The target is ribonuclease VapC47 from Acidimicrobiaceae, or possibly one domain of it.

Target sequence: MIYLDTSALVKLVIDEEESVALIDWLGINADALKVTSQLAHVELIRACNRLDDTLTPFARSLLSGIGSIPITSNVLNIASDLKPYELRSLDSIHLASAISIGSSLSYFVAYDLRLCAAAGEAGFSVESPSRVD

Starting nanobody, numbered sequentially along the chain: QVKLQESGGGLVQPGESLTLSCAVSVRIDENWKLGWYRQAPGKQREMVASITVYGAIRYLDSVKGRFTVSRDNTKNTVKLQMNSLKPEDTAIYYCNAGQVDSGQFRYYWGQGTQVTVSS

This is the structural model for those sequences.
């Protein structure tokens, strides 16, 4: 499974510098199931409505093709205890959701530097595909 | 496997028009995001035009008013009408498609078609 943080989902809806590299990387990993947090529905849809609300229907379609990890009491407990405590609360929920899946997760895809660092320290293979390759 | 095949590229003079077409090897429906990207030598591939699931259309700022994207789901085709072509439009043009299918999210690229606008 591949965990897609909201920063990655935004690049699949809104064309940004890294979008082509992310799309190509996902094409190489096409057989892996994609998952995210239920939190991403709130974050992605709010981002689309702020930036360009004509993209919101596509964002909903994208989310329907991605597995959604519920924000359970277990996820909240993991998120609350995650170090470093400087990690933003919403980022801690994303990482806790990935931890709740455990060893089934092959990659954690994000672009926020603090979240990427925290995911790496938690033992995940972190990817932030970009133009450099 | 889904395949995309672009056609309609060529050499033209400034101010002329071209129509690019992308044939999709399978039936397309409303769950597809379809678009055109281009890549000039030594530059990043950039979005030129896209058409979403609900028919919302986006253009690169430099092509707005000159280019028109359309889709025909019954013919499994996506078209890019390019008017008032300029030398800076010279690039390889790629068709792109995003498909959502039950727990799967897949993107497809065509092989590209060359558009050259002489100076």
């Amino acid at each position: 499974m591949i965990y897609l943080d909201t920063s990655a989902l935004v690049k699949l809806v809104i064309d940004e510098e890294e979008s082509v590299a992310l799309i190509d990387w996902l094409g190489i990993n096409a057989d892996a199931l994609k998952v995210t947090s239920q939190l991403a529905h709130v974050e992605l849809i709010r981002a689309c409505n702020r930036l360009d609300d004509t993209l919101t229907p596509f964002a909903r379609s994208l989310l329907s093709g991605i597995g959604s990890i519920p924000i359970t009491s277990n996820v909240l407990n993991i998120a609350s205890d995650l170090k470093p405590y400087e990690l933003r609360s919403l980022d801690s929920i994303h990482l806790a959701s990935a931890i709740s899946i455990g060893s089934s997760l092959s990659y954690f895809v994000a672009y926020d530097l603090r979240l990427c660092a925290a995911a790496g320290e938690a033992g995940f293979s972190v990817e932030s595909p970009s133009r450099v390759d | 496997q889904v395949k995309l095949q672009e056609s309609g590229g060529g050499l033209v003079q400034p101010g002329e028009s071209l129509t690019l077409s992308c044939a999709v090897s399978v039936r397309i429906d409303e769950n597809w995001k379809l678009g055109w990207y281009r890549q000039a030598p030594g530059k990043q591939r950039e979005m030129v035009a896209s058409i979403t699931v609900y028919g919302a259309i986006r253009y690169l700022d430099s092509v707005k008013g000159r280019f028109t994207v359309s889709r025909d789901n019954t013919k499994n085709t996506v078209k890019l009408q390019m008017n008032s072509l300029k030398p800076e439009d010279t690039a390889i043009y790629y068709c792109n498609a995003g498909q959502v299918d039950s727990g799967q999210f897949r993107y497809y690229w065509g092989q590209g078609t060359q558009v050259t606008v002489s100076s």

All structures and effects on binding here are a prediction model's presumably reasonable guesses, not measurements.

## Mutant 1: CDR3

The nanobody mutation p.Tyr107Leu comes out behind the starting design in the prediction. It replaces an aromatic ring with a smaller aliphatic group, but neither version docks reliably, so contacts cannot explain the difference.

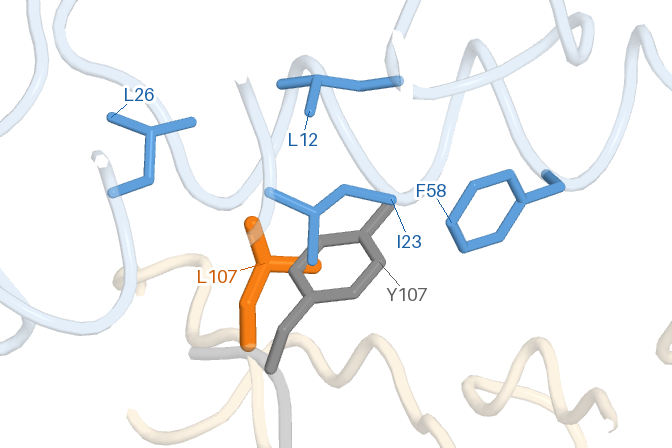
p.Tyr107Leu near target Leu12, Ile23, Leu26 and Phe58, with the old side chain gray, the new one orange and target residues blue. Throughout, dashed lines are the polar contacts of just the one model drawn; only those that persist from model to model count as bonds in the text.

## Mutant 2: CDR1 and CDR3

With p.Lys33Gln + p.Val100Leu + p.Phe105Leu + p.Tyr107Asp, predicted affinity is lower than at the start. The binder gives up two aromatic rings and becomes more negative. Its placement remains uncertain, and no single mutation can be blamed.

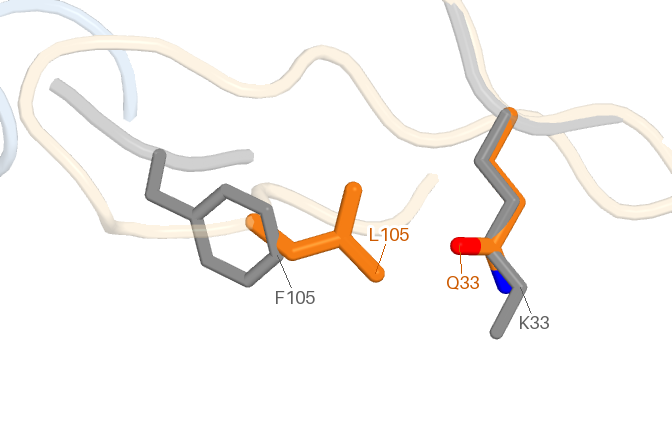
p.Phe105Leu and p.Lys33Gln, with the old binder laid onto the new pose and no target residue close enough to draw.

## Mutant 3: CDR1

p.Trp32Tyr outperforms the starting design in silico and becomes the best design so far. The model now settles on a binding position, in which the binder's Tyr32 just grazes target Phe58. So faint a contact hardly explains the gain, though the smaller ring may be easier to accommodate.

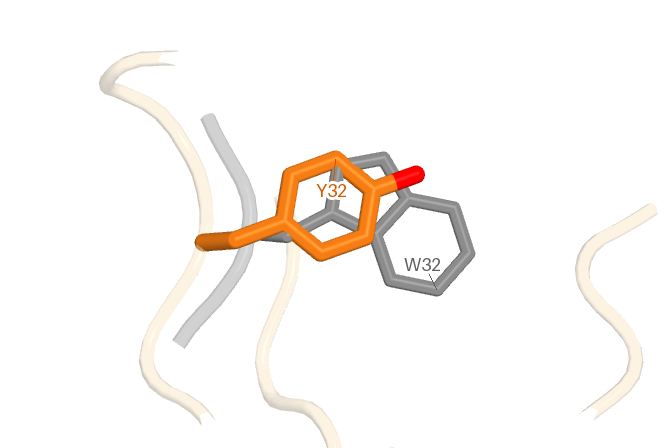
p.Trp32Tyr, with no target residue close enough to draw.

## Mutant 4: CDR1

The modelled interface improves with p.Glu30Asp + p.Asn31Ser, and both are kept. Binder position 30 makes no lasting contact either way, while position 31 exchanges a hydrogen bond to target Ser61 for light contact with Phe58 and Ser61. Elsewhere, the binder's Thr52 begins to pack against target Leu55. Shorter CDR1 side chains may let the neighbouring loop sit better.

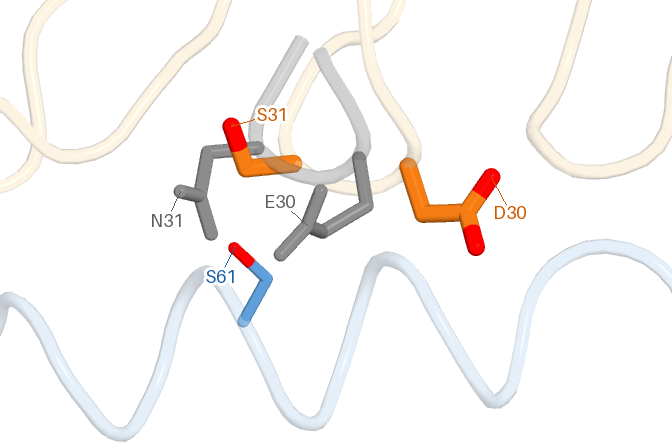
p.Asn31Ser and p.Glu30Asp beside target Ser61.

## Mutant 5: CDR2 and CDR3

p.Thr52Val + p.Ser102Gly comes out ahead in the prediction and is carried forward. The binder's Val52 rests on target Leu55 as threonine did, with a methyl replacing the hydroxyl, plausibly a better match for a greasy partner. Position 102 stays out of regular contact, though glycine could relax the loop. The gain comes despite binder Arg106 approaching the similarly positive target Lys34.

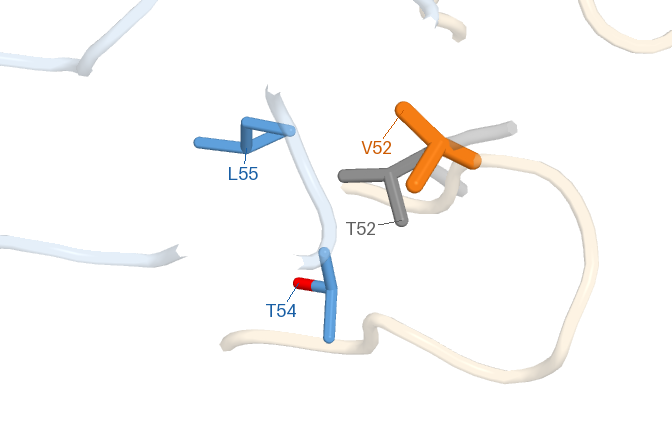
p.Thr52Val beside target Thr54 and Leu55.

## Mutant 6: CDR2 and CDR3

p.Tyr54Ala + p.Tyr107Gln underperforms the best design so far in silico. The binder's Tyr107 packs against target Leu12 and Ile23 and hydrogen bonds to the Leu12 backbone; glutamine retains only the Ile23 contact. Position 54 engages nothing consistently as either residue, and binder Val52 moves from target Leu55 to Phe58. Leaving Leu12 without the ring is a likely cost.

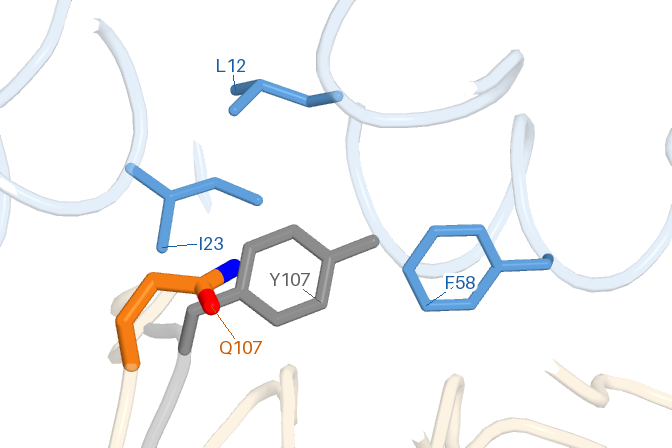
p.Tyr107Gln near target Leu12, Ile23 and Phe58.

## Mutant 7: CDR3

Predicted affinity drops with p.Arg106Asn + p.Tyr107Asn. Binder position 106 sheds its charge conflict with target Lys34, but also its hydrogen bond to the Ala30 backbone. As the pose shifts, binder Asn107 leaves target Leu12, packs on Ile23 and Asp24, and hydrogen bonds to Asp24 and the Val20 backbone. These polar links apparently fail to repay the losses, which include binder Lys33's bond to the target's Val13 backbone.

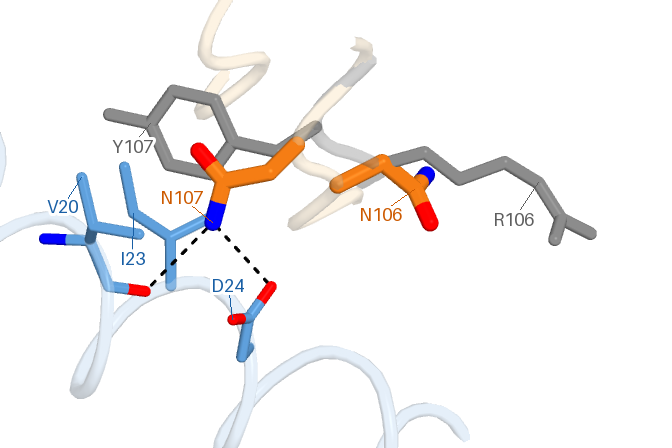
p.Tyr107Asn and p.Arg106Asn near target Val20, Ile23 and Asp24, with the old binder laid onto the new pose.

## Mutant 8: CDR3

On its own, p.Gly98Phe falls far behind in the prediction. Where the binder's glycine only skims target Phe58, the new ring packs against Leu12, Phe58 and Leu62. That looks like suitable chemistry, but the binder shifts, separating its Val100, Gln104 and Phe105 from target Gly65, Leu33 and Phe58, respectively. The ring may crowd this version of CDR3, whose Tyr107 also reaches for target Leu12 in the parent design.

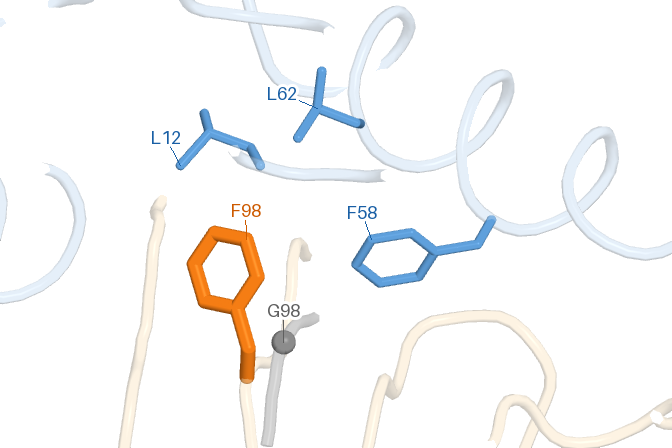
p.Gly98Phe among target Leu12, Phe58 and Leu62.

## Mutant 9: CDR2 and CDR3

The combination p.Tyr54Ala + p.Gly98Phe + p.Gln104Leu + p.Tyr107Arg has higher predicted affinity and becomes the best design so far.

In a shifted pose, the binder's Phe98 packs against target Leu12, Ile23 and Phe58. Binder Arg107 leaves Leu12 to lie along target Val20 and Ile23, with a hydrogen bond to the Val20 backbone and a salt bridge to Asp24. The binder's Ala54 now meets target Thr54 and Pro57, while its Leu104 only brushes Ala30, giving up glutamine's contact with Leu33.

Phe98 evidently depends on its company. One reading is that removing Tyr107 makes room for it on the hydrophobic patch, although none of the accompanying mutations is isolated.

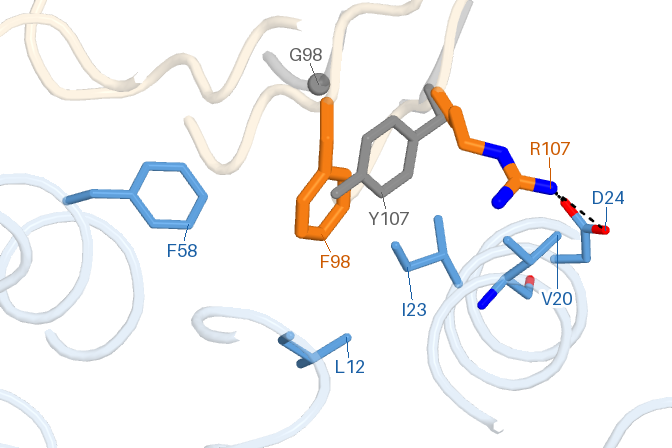
p.Tyr107Arg and p.Gly98Phe with target Leu12, Val20, Ile23, Asp24 and Phe58, the old binder laid onto the new pose.

## Mutant 10: CDR3

The modelled interface deteriorates sharply with p.Phe98Leu + p.Gly102Leu + p.Gly103Pro + p.Phe105Met. No dependable pose remains. Two binder rings are gone, including Phe105, which lies against target Leu12, Leu26, Lys34, Leu62 and Ile66 in the parent. Two flexible glycines go too, one of them Gly103, whose backbone bonds to target Lys34. Lost packing and a stiffer loop could both contribute.

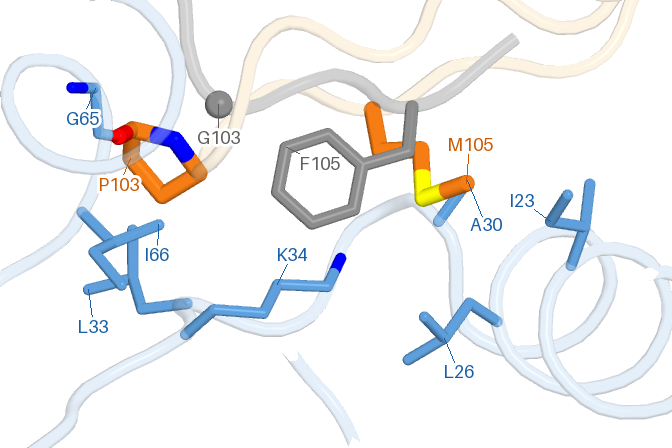
p.Phe105Met and p.Gly103Pro near target Ile23, Leu26, Lys34 and Ile66.

## Mutant 11: all three CDRs

p.Ser31Val + p.Gly55Asn + p.Phe98Ile + p.Arg106Asn underperforms by a wide margin in silico. Again the model cannot place the binder with confidence. Binder positions 31, 55 and 106 have only marginal contacts in the parent, so suspicion falls on position 98, where branched isoleucine may not cover target Leu12, Ile23 and Phe58 as a flat ring does.

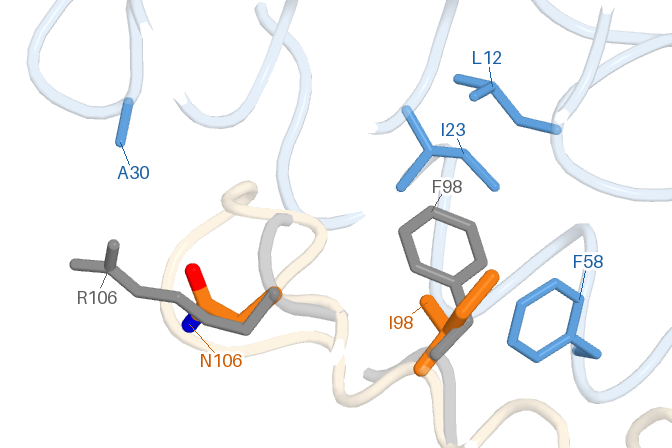
p.Phe98Ile and p.Arg106Asn near target Leu12, Ile23, Ala30 and Phe58, with the variant laid onto the earlier pose.

## Mutant 12: CDR3

Predicted affinity is much lower for p.Val100Tyr + p.Gly103Lys. The binder's Val100 fits against target Phe58, Ser61 and Leu62. Tyrosine keeps Leu62 but reaches away to Gly65 and Ile66, hydrogen bonding to the Gly65 backbone. Binder Lys103 loses the backbone bond to target Lys34 and puts a positive charge near it. Binder Asp30 also loses its bond to target Ser61, suggesting that the added bulk unsettles the wider fit.

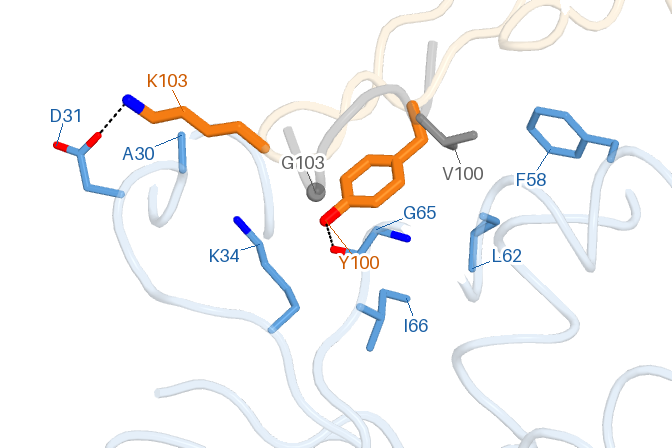
p.Val100Tyr and p.Gly103Lys near target Lys34, Phe58, Leu62, Gly65 and Ile66.

## Mutant 13: CDR1 and CDR2

p.Tyr32Trp + p.Arg58Asn comes out about level in the prediction and is not adopted. Either ring at binder position 32 only grazes target Phe58, so tyrosine's earlier advantage is not apparent here. Binder position 58 trades packing on target Ile14 for a faint touch on Asp15, and Asp30's backbone bond to target Ser61 disappears, with little net effect.

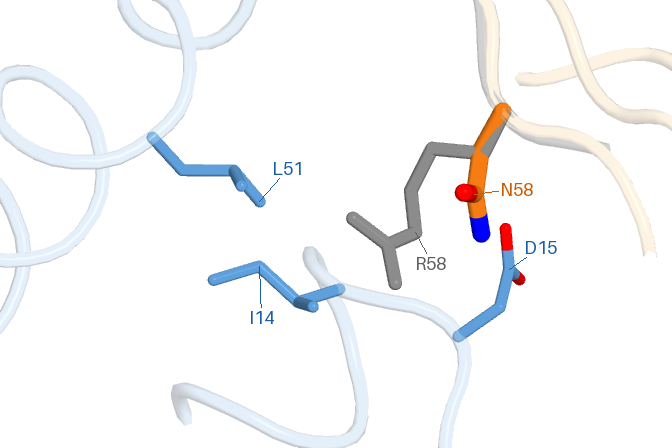
p.Arg58Asn near target Ile14, Asp15 and Leu51.

## Mutant 14: CDR1 and CDR2

With p.Ser31Gly + p.Ile57Arg, predicted affinity hardly moves, and the best design so far stays. Binder Gly31 skims target Phe58 and Ser61 just as serine does, while Arg57 gives up isoleucine's slight contact with target Asp52 and forms no salt bridge. Both positions seem peripheral, although binder Phe105 and Arg107 lose some contact with the target.

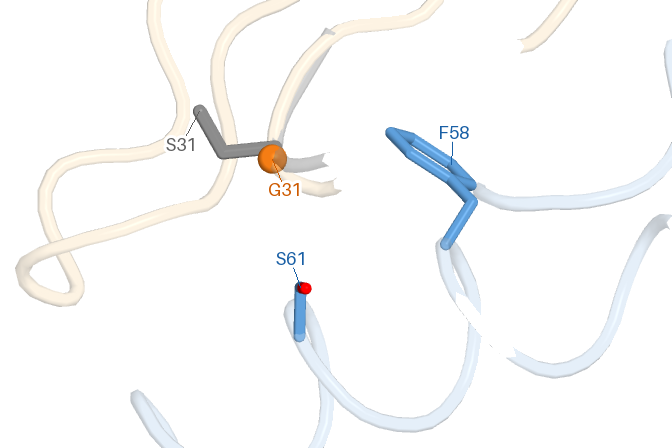
p.Ser31Gly beside target Phe58 and Ser61.

## Mutant 15: all three CDRs

p.Asp30Gly + p.Ser50Arg + p.Ala56Val + p.Gly103Phe lands far behind in the prediction. The binder no longer has a well-defined position. In the parent, its Asp30 packs on target Pro57, Ser50 hydrogen bonds to Asp15, Ala56 nestles against Asp52, Thr54 and Leu55, and Gly103 bonds to Lys34. Enlarging three small interface residues may leave too little room, even though arginine would complement Asp15 in charge.

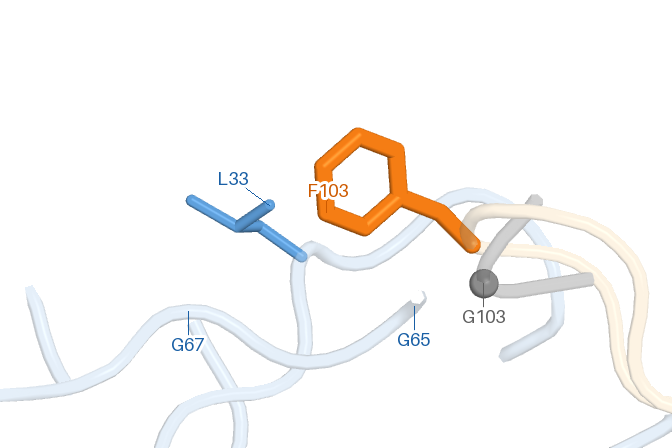
p.Gly103Phe near target Leu33, Gly65 and Gly67.

## Mutant 16: CDR2

Alone, p.Arg58Asn performs about the same in silico and is not kept. The binder's asparagine again lets go of target Ile14 and lightly meets Asp15. This single mutation suggests that the long, charged side chain is dispensable, and that restoring Trp32 in mutant 13 was roughly neutral too.

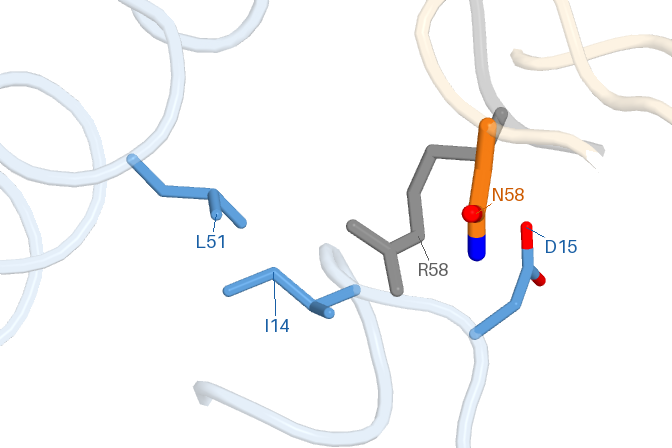
p.Arg58Asn alongside target Ile14, Asp15 and Leu51.

## Mutant 17: CDR1 and CDR3

p.Ile28Pro + p.Arg107Gln comes out ahead in the prediction, and both are carried forward. The binder's Gln107 still packs on target Ile23, replaces the Asp24 salt bridge with a hydrogen bond, and releases Val20. Position 28 has no persistent contact before or after. The contacts do not explain the gain, though proline might steady CDR1. Unlike in mutant 6, Gln107 now has Phe98 nearby to cover target Leu12.

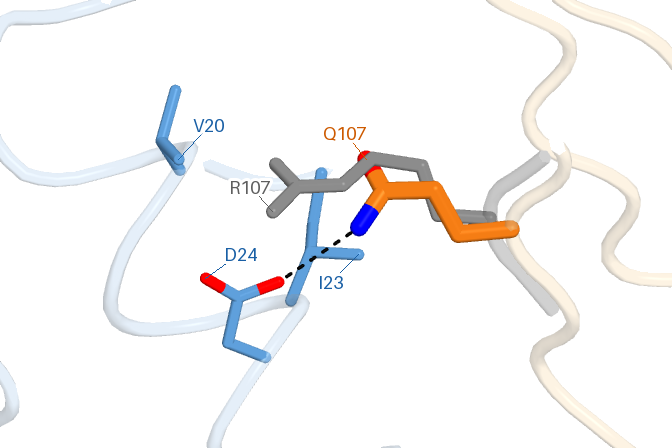
p.Arg107Gln beside target Val20, Ile23 and Asp24.

## Mutant 18: CDR1 and CDR3

With p.Ser31Tyr + p.Gly103Val, the modelled interface deteriorates greatly. Binder Tyr31 loses serine's light contacts with target Phe58 and Ser61. Binder Val103 loses the backbone bond to target Lys34 and only brushes Leu33, Lys34 and Gly65. The binder's Asp30 also detaches from target Pro57 and Ser61, and its Ala54 from Thr54. Either larger side chain could be prying the surfaces apart.

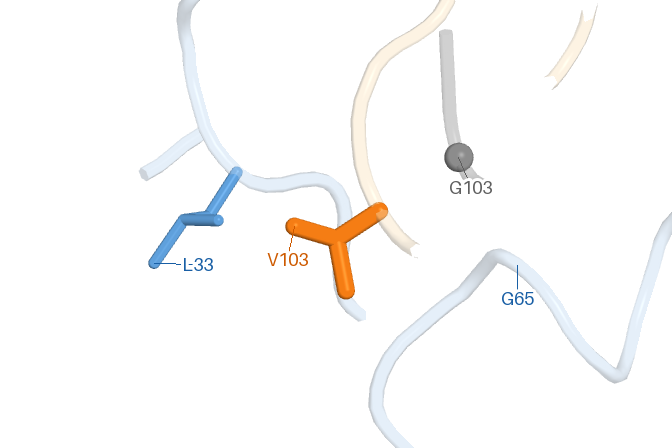
p.Gly103Val near target Leu33 and Gly65.

## What the predictions favor

The best design overall is mutant 17, with a confidently modelled interface and far higher predicted affinity than the start. It combines the mutations from mutants 3, 4, 5, 9 and 17.

Final sequence: QVKLQESGGGLVQPGESLTLSCAVSVRPDDSYKLGWYRQAPGKQREMVASIVVAGAIRYLDSVKGRFTVSRDNTKNTVKLQMNSLKPEDTAIYYCNAFQVDGGLFRQYWGQGTQVTVSS

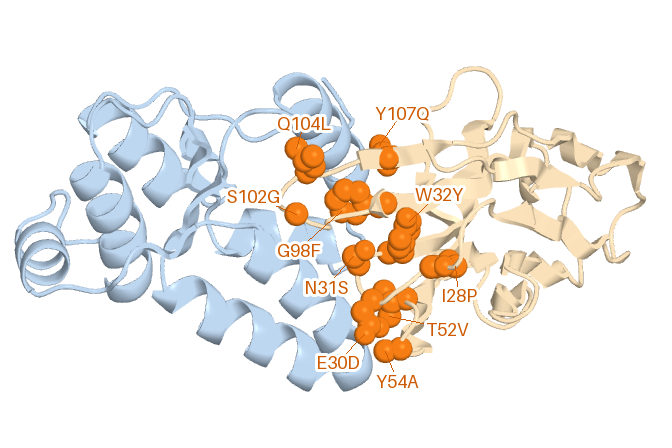
The final complex, with the target pale blue, the binder pale orange and side chains that differ from the start as orange spheres.

The predictions favor a hydrophobic CDR3 covering the target's Leu12, Ile23, Leu26, Phe58, Leu62 and Ile66. Phenylalanines at binder positions 98 and 105 and a compact valine at 100 supply that packing. With Phe98 present, a polar residue at 107 that reaches target Asp24 is preferred, and it need not be charged.

Around this core, binder Lys33 and Ser50 offer a salt bridge and a hydrogen bond to target Asp15. Small hydrophobic CDR2 residues, Val52, Ala54 and Ala56, fit along the target helix from Thr54 to Phe58, while binder Asp30 meets Pro57 and Ser61. The framework helps too, with Tyr37 on target Val20, Met47 on Asp15 and Gln44 on Arg131.

The predictions disfavor adding Phe98 to a loop that retains Tyr107, exchanging the core rings for aliphatic residues, and enlarging the small interface residues. Glycine looks safest at binder position 103, where the backbone bonds to target Lys34: every replacement fares much worse in silico, although always alongside other mutations.